Scientist: The target is a thioesterase from Eubacteriales, and the binder is a 64-residue minibinder.

Target sequence: MIQVGCKGHAALRVTTENTARAMGSGELPVLATPAVAALVEKTCWQAIAPELELGMTTVGTSLQLAHTAPTPIGMVVQCDCEVLEVTDRRVRFGFRVYDDVTEVAGGEHERYLVDAERFLKKAESKI

Starting binder: QSIIEELEELAEELFAYITSLVMHFLYYRKKGDKKGEKYFEARAFEGREIWKRLAAIIEELRAQ

The two are predicted to dock like this:
């Protein structure tokens, strides 16, 4: 059962492959904002996955992210998240992302609980 | 690379393994193979419990 106050943590090393330059989100070889978004989603969904019935999963429905400081290649960023609210099938997280020097991002993320097979089948029905 | 970083890498590997167990569970459930379904269900729950213990240990170490 997913509970308010459930916490998660994950880390990411900045490499040539997850920079804005490499991912096409900017010109500079610093950690890309979409890579931060992916780290946040990973941190959140993995924190609550062990509490779900098998065959259930979550999908991201919204992400409010302020990426406020850069991190260069070779450094590590870490993400901490916490479940702030659980309402029906919706789970809302708060998160912060930081490197060894400063906080570099923060915000809120919402995920929705779904049956994995049913959700995928519905998505594929568009083709 | 610190001991905490090594434990975090181990936790990542274990989580990927658990994901594989859940995928096998879903595969056998879809086939109607109850023996395979039950086997991988048990393994996935066992793995999740171990992962939660490891994650708690890592968090305690980071708090020091």
């Amino acid at each position: 059962m997913i509970q308010v106050g459930c916490k998660g943590h994950a880390a990411l090393r900045v490499t040539t492959e997850n920079t804005a330059r490499a991912m096409g989100s900017g010109e500079l070889p610093v950690l890309a904002t979409p890579a931060v978004a992916a780290l946040v989603e990973k941190t959140c969904w993995q924190a609550i996955a062990p509490e779900l019935e098998l065959g259930m999963t979550t999908v991201g429905t919204s992400l409010q992210l302020a990426h406020t400081a850069p991190t260069p290649i070779g450094m590590v960023v870490q993400c901490d998240c916490e479940v702030l609210e659980v309402t029906d099938r919706r789970v809302r997280f708060g998160f912060r992302v930081y490197d060894d020097v400063t906080e570099v991002a923060g915000g809120e993320h919402e995920r929705y609980l779904v049956d994995a097979e049913r959700f995928l089948k519905k998505a594929e029905s568009k083709i | 690379q610190s001991i905490i970083e090594e434990l975090e890498e181990l936790a990542e590997e274990l989580f990927a393994y658990i994901t594989s167990l859940v995928m096998h569970f879903l595969y056998y459930r879809k086939k109607g193979d109850k023996k395979g379904e039950k086997y991988f269900e048990a393994r996935a729950f066992e793995g999740r419990e171990i992962w939660k213990r490891l994650a708690a240990i890592i968090e305690e170490l980071r708090a020091q």

What is the site like?

Colleague: The binder's two helices face target strands carrying H9, D80 and Y98, a helical stretch from K42 to E51, and a loop bearing L54. Every structure and outcome here is a model's prediction, untested by experiment.

Scientist: Each round edits the working design, our best so far. How does F45R affect the thermodynamic favourability of binding?

Colleague: It is predicted to go up, so the edit stays. On helix 2, arginine rests against target L54 as phenylalanine did, and binder L26 gains contact with target E117. The position may prefer a more polar side chain.

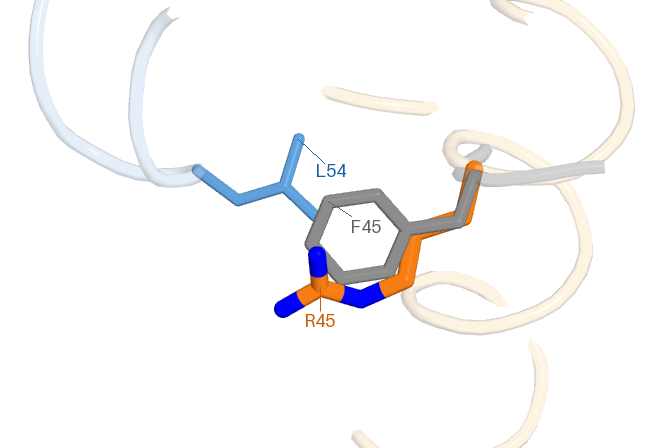
F45R beside target L54, with the old side chain gray, the new one orange and target residues blue. Each close-up shows one of several predicted models, with close polar atoms joined by dashes; the text counts only contacts that most of the models share.

Scientist: Does the W51T variant bind less or more avidly than the working design?

Colleague: Less avidly, by prediction, so we keep tryptophan. Its broad ring on helix 2 covers target P50, which threonine hardly reaches. New contacts from binder F15 and R48 apparently cannot compensate.

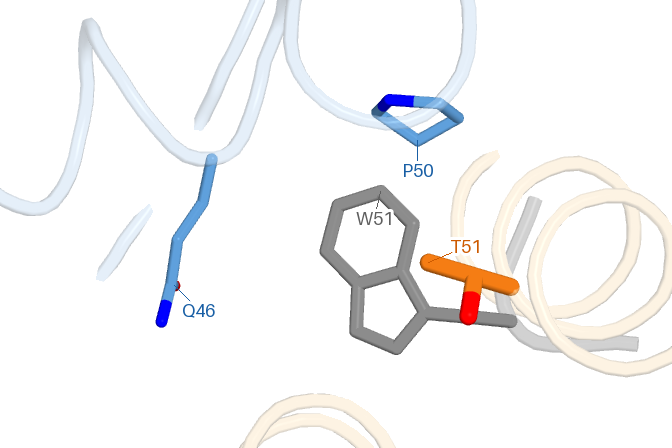
W51T beside target Q46 and P50.

Scientist: Which way does F25Y+A42S shift affinity?

Colleague: Neither way; predicted affinity is about the same, and neither edit is kept. Either ring at position 25, on helix 1, meets target L54, while position 42, on helix 2, makes no lasting target contact.

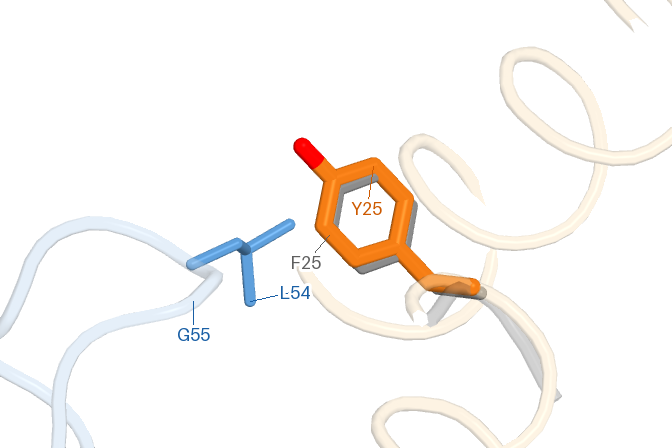
F25Y beside target L54 and G55.

Scientist: How does V22L+L26E look for binding?

Colleague: Very poor: predicted binding deteriorates sharply, and both are dropped. On helix 1, V22 touched target L54 and L26 touched target E117; now the binder cannot be reliably placed. Crowding at L54 or repulsion from E117 could be responsible.

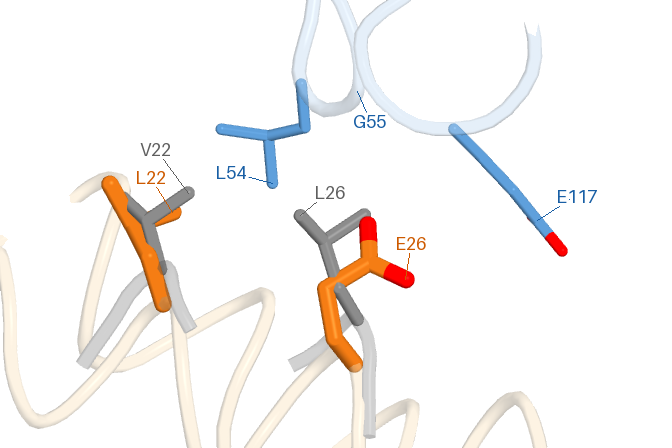
V22L+L26E beside target L54, G55 and E117.

Scientist: Does A11R weaken or strengthen the binder's grip?

Colleague: It greatly strengthens the modelled grip and is carried forward. Alanine on helix 1 had no stable partner, whereas arginine lies against target H9 and hydrogen-bonds to its backbone and side chain. That seems to outweigh losing binder E8's bond to H9 and binder L26's contact with target E117.

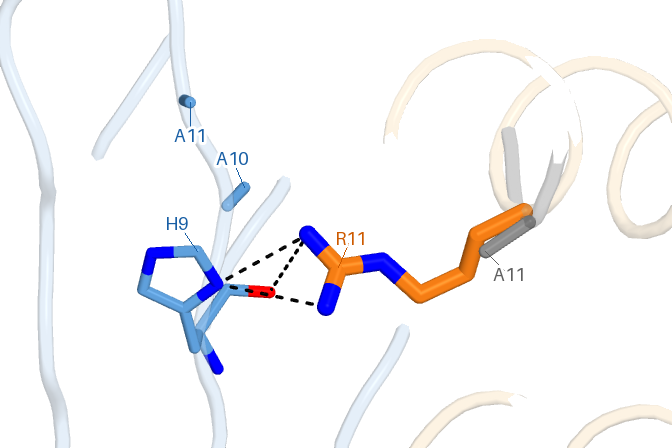
Binder A11R beside target H9, A10 and A11.

Scientist: What does R11I+R48M do to the favourability of binding?

Colleague: It falls steeply in the prediction, so both arginines stay. R11 bonded to target H9, and R48, on helix 2, to the backbone of target A49 and L52. The nonpolar replacements cannot donate those hydrogen bonds, which may explain why no dependable binding arrangement emerges, but their effects cannot be separated.

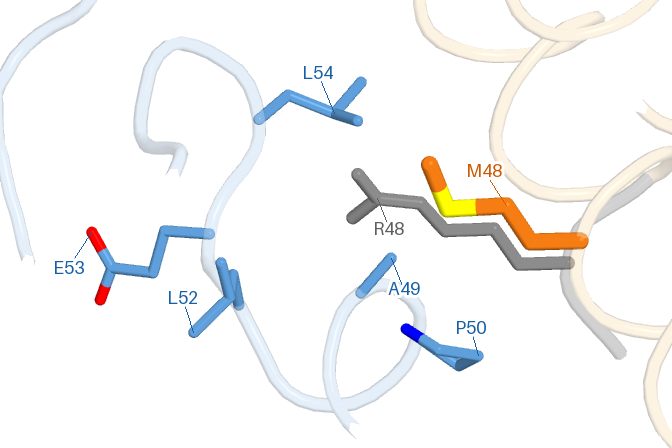
R48M beside target A49, P50 and L52.

Scientist: Does F25T+R48I bind less or more avidly?

Colleague: Far less avidly, the model suggests, and it is discarded. The binder's placement becomes uncertain. It gives up both the ring against target L54 and the arginine that bonded to the target backbone, and either loss could matter.

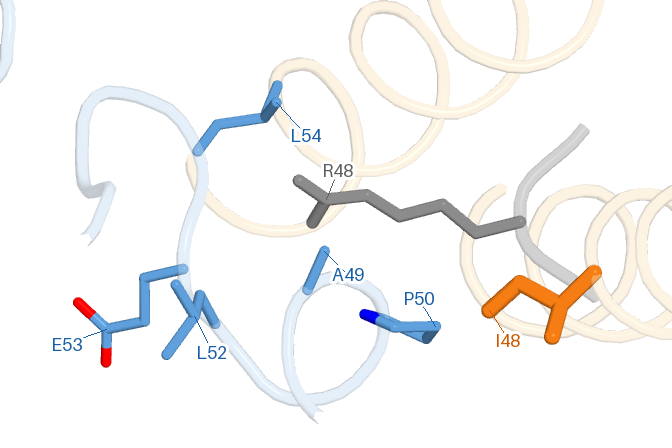
R48I beside target A49, P50 and L52.

Scientist: Predict the direction in which R48H shifts affinity.

Colleague: Downward; affinity is expected to drop, so R48 remains. Histidine still touches target P50 but loses the backbone bonds to A49 and L52. Binder R11 and R62 also lose bonds to target H9, although binder E8 gains one there and R62 gains one to target Q78. The cost may therefore be spread across the interface.

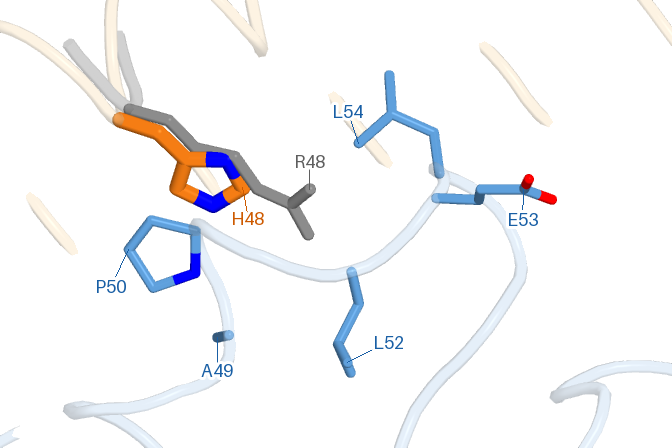
R48H beside target A49, P50 and L52.

Scientist: How does F25Y look on its own?

Colleague: Unremarkable, with computed binding essentially unchanged, so F25 stays. Both rings lean on target L54, and the added hydroxyl appears to offer nothing.

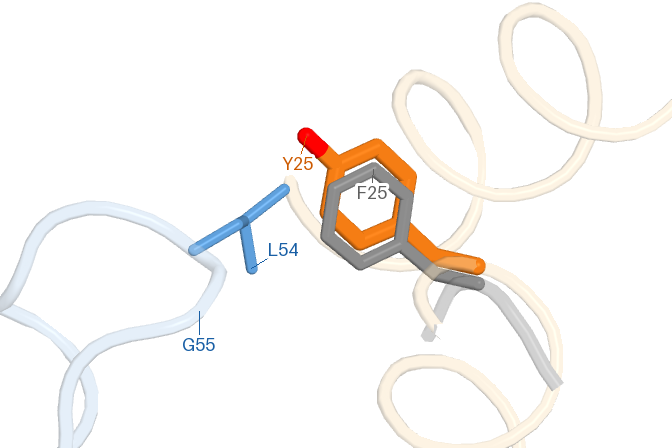
F25Y beside target L54 and G55.

Scientist: Does R45T weaken or strengthen the grip?

Colleague: Neither, in the model, and we keep R45. Threonine only grazes target L54, while binder L26 regains target E117. Perhaps the earlier gain at position 45 owed more to removing phenylalanine than to adding arginine.

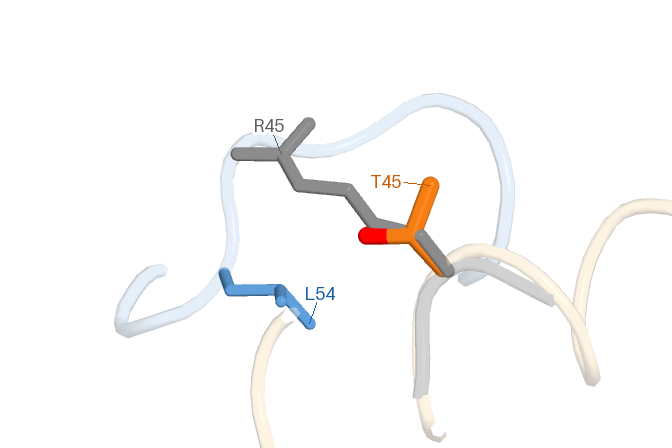
R45T beside target L54.

Scientist: How is the favourability of binding affected by L26G+E41A?

Colleague: It is predicted to rise, and both edits join the working design. L26 only brushed target G55 and A116, and glycine has no regular contact. On helix 2, alanine largely gives up E41's contact with target L54. Binder R29 also loses its salt bridge to target E117. These losses don't explain the gain, and neither edit can be credited alone.

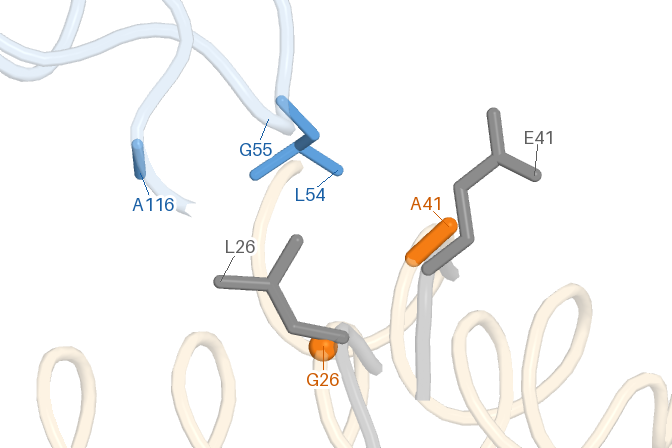
L26G+E41A beside target L54, G55 and A116.

Scientist: In this working design, does R48H bind less or more avidly?

Colleague: About equally avidly, by prediction, and it isn't adopted. Histidine again keeps target P50 and loses the backbone bonds, and binder V22 leaves target L54. This time the contacts with target H9 survive, which may be why the same edit is tolerated.

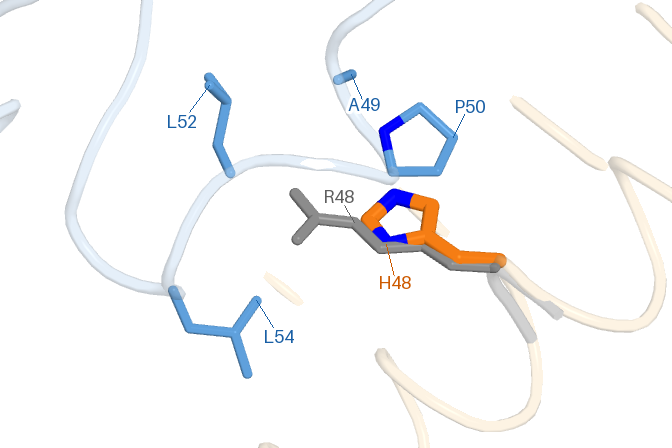
R48H beside target A49, P50, L52 and L54.

Scientist: Which way does K52E move affinity?

Colleague: Sharply downward in the model, so K52 stays. This helix 2 lysine lay against target P50 and formed a salt bridge with E51; with glutamate, no convincing complex appears. Swapping attraction for repulsion is the likely cause.

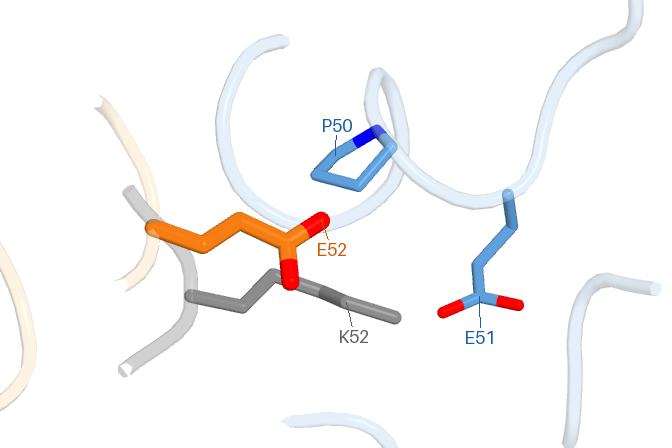
K52E beside target P50 and E51.

Scientist: How does K30G look for binding?

Colleague: Unremarkable: predicted binding holds steady, and the edit is left out. Lysine on helix 1 touches target E117, which glycine scarcely does, so that contact seems to contribute little.

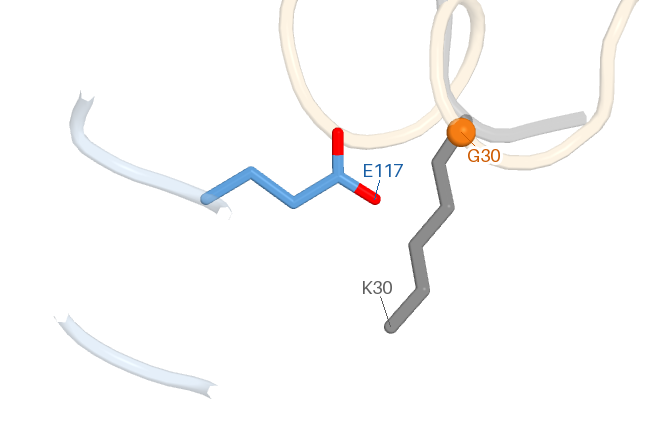
K30G beside target E117.

Scientist: Does R62N loosen or tighten the grip?

Colleague: It loosens the predicted grip, so R62 stays. From helix 2, arginine rests on target H9, forms a salt bridge with D80 and hydrogen-bonds to Y98. Asparagine merely skims target H9 and Q78, probably lacking the reach and charge required. Binder E59 no longer sits near the like-charged target D80, but that relief appears insufficient.

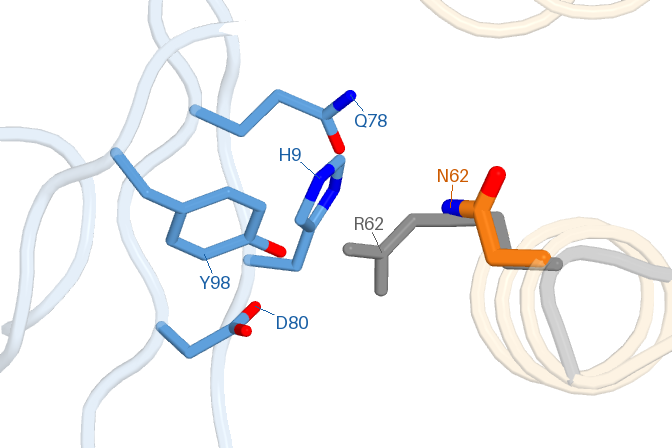
R62N beside target H9, Q78, D80 and Y98.

Scientist: How does K30N affect the favourability of binding?

Colleague: It is essentially unaffected in the prediction, and K30 remains. Asparagine trades lysine's packing against target E117 for a hydrogen bond. Such a bond may do little more than replace one with water.

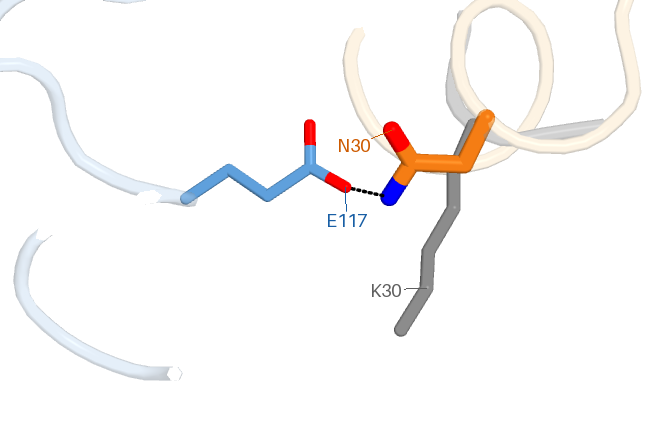
K30N beside target E117.

Scientist: Does the R11A variant bind less or more avidly?

Colleague: Less avidly, as computed, so R11 is retained. Alanine loses all of that residue's interactions with target H9. Binder F15, K30 and W51 also lose contact with target A49, E117 and Q46, respectively, suggesting that the arginine helps seat the wider interface.

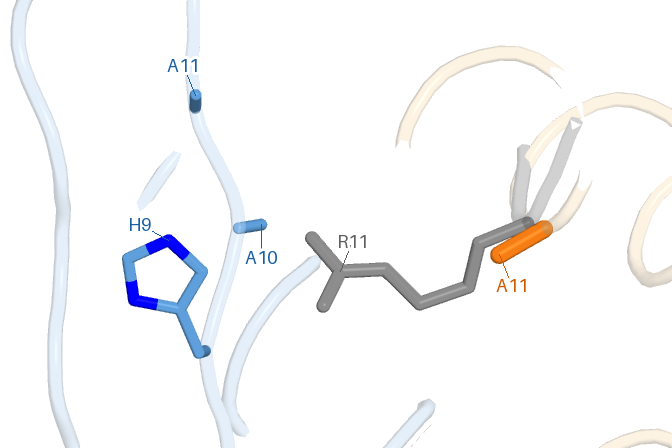
Binder R11A beside target H9, A10 and A11.

Scientist: Which design is best overall?

Colleague: The one carrying A11R+L26G+E41A+F45R, predicted to bind far better than the start, with a confidently modelled interface.

Final binder: QSIIEELEELREELFAYITSLVMHFGYYRKKGDKKGEKYFAARAREGREIWKRLAAIIEELRAQ

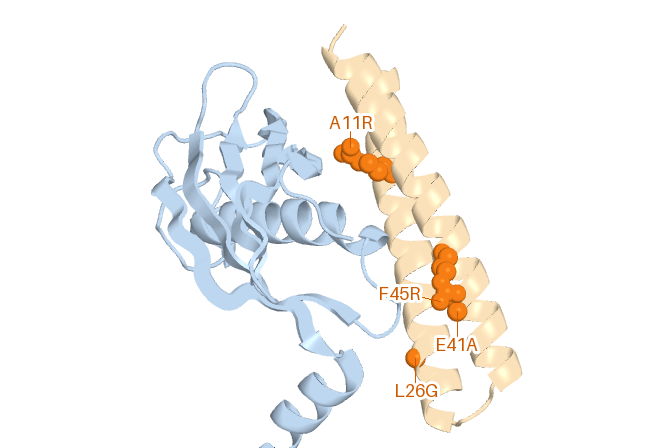
The whole final complex, with the target pale blue, the binder pale orange and side chains that differ from the start as orange spheres.

Scientist: So what does this target want from a binder?

Colleague: The predictions favor long, positively charged side chains at three binder positions: R11 against target H9, R62 reaching H9, D80 and Y98, and K52 beside target E51. They also favor a broad ring at binder 51 over target P50. Arginine is the safest choice at binder 48, where it bonds to the target backbone, though histidine is tolerated in one setting.

Binder V22, F25, A44 and R45 surround target L54, with tyrosine acceptable at 25 and threonine at 45. Binder E12 pairs with target K42, and F15 rests on target W45, Q46 and A49, though no edit probes those two. Small residues at binder 26 and 41 are favored as a pair, and position 30 is permissive.

The predictions argue against a negative charge at binder 52, short side chains at 11, 51 or 62, the V22L+L26E pair, and the combinations that put a nonpolar residue at 48.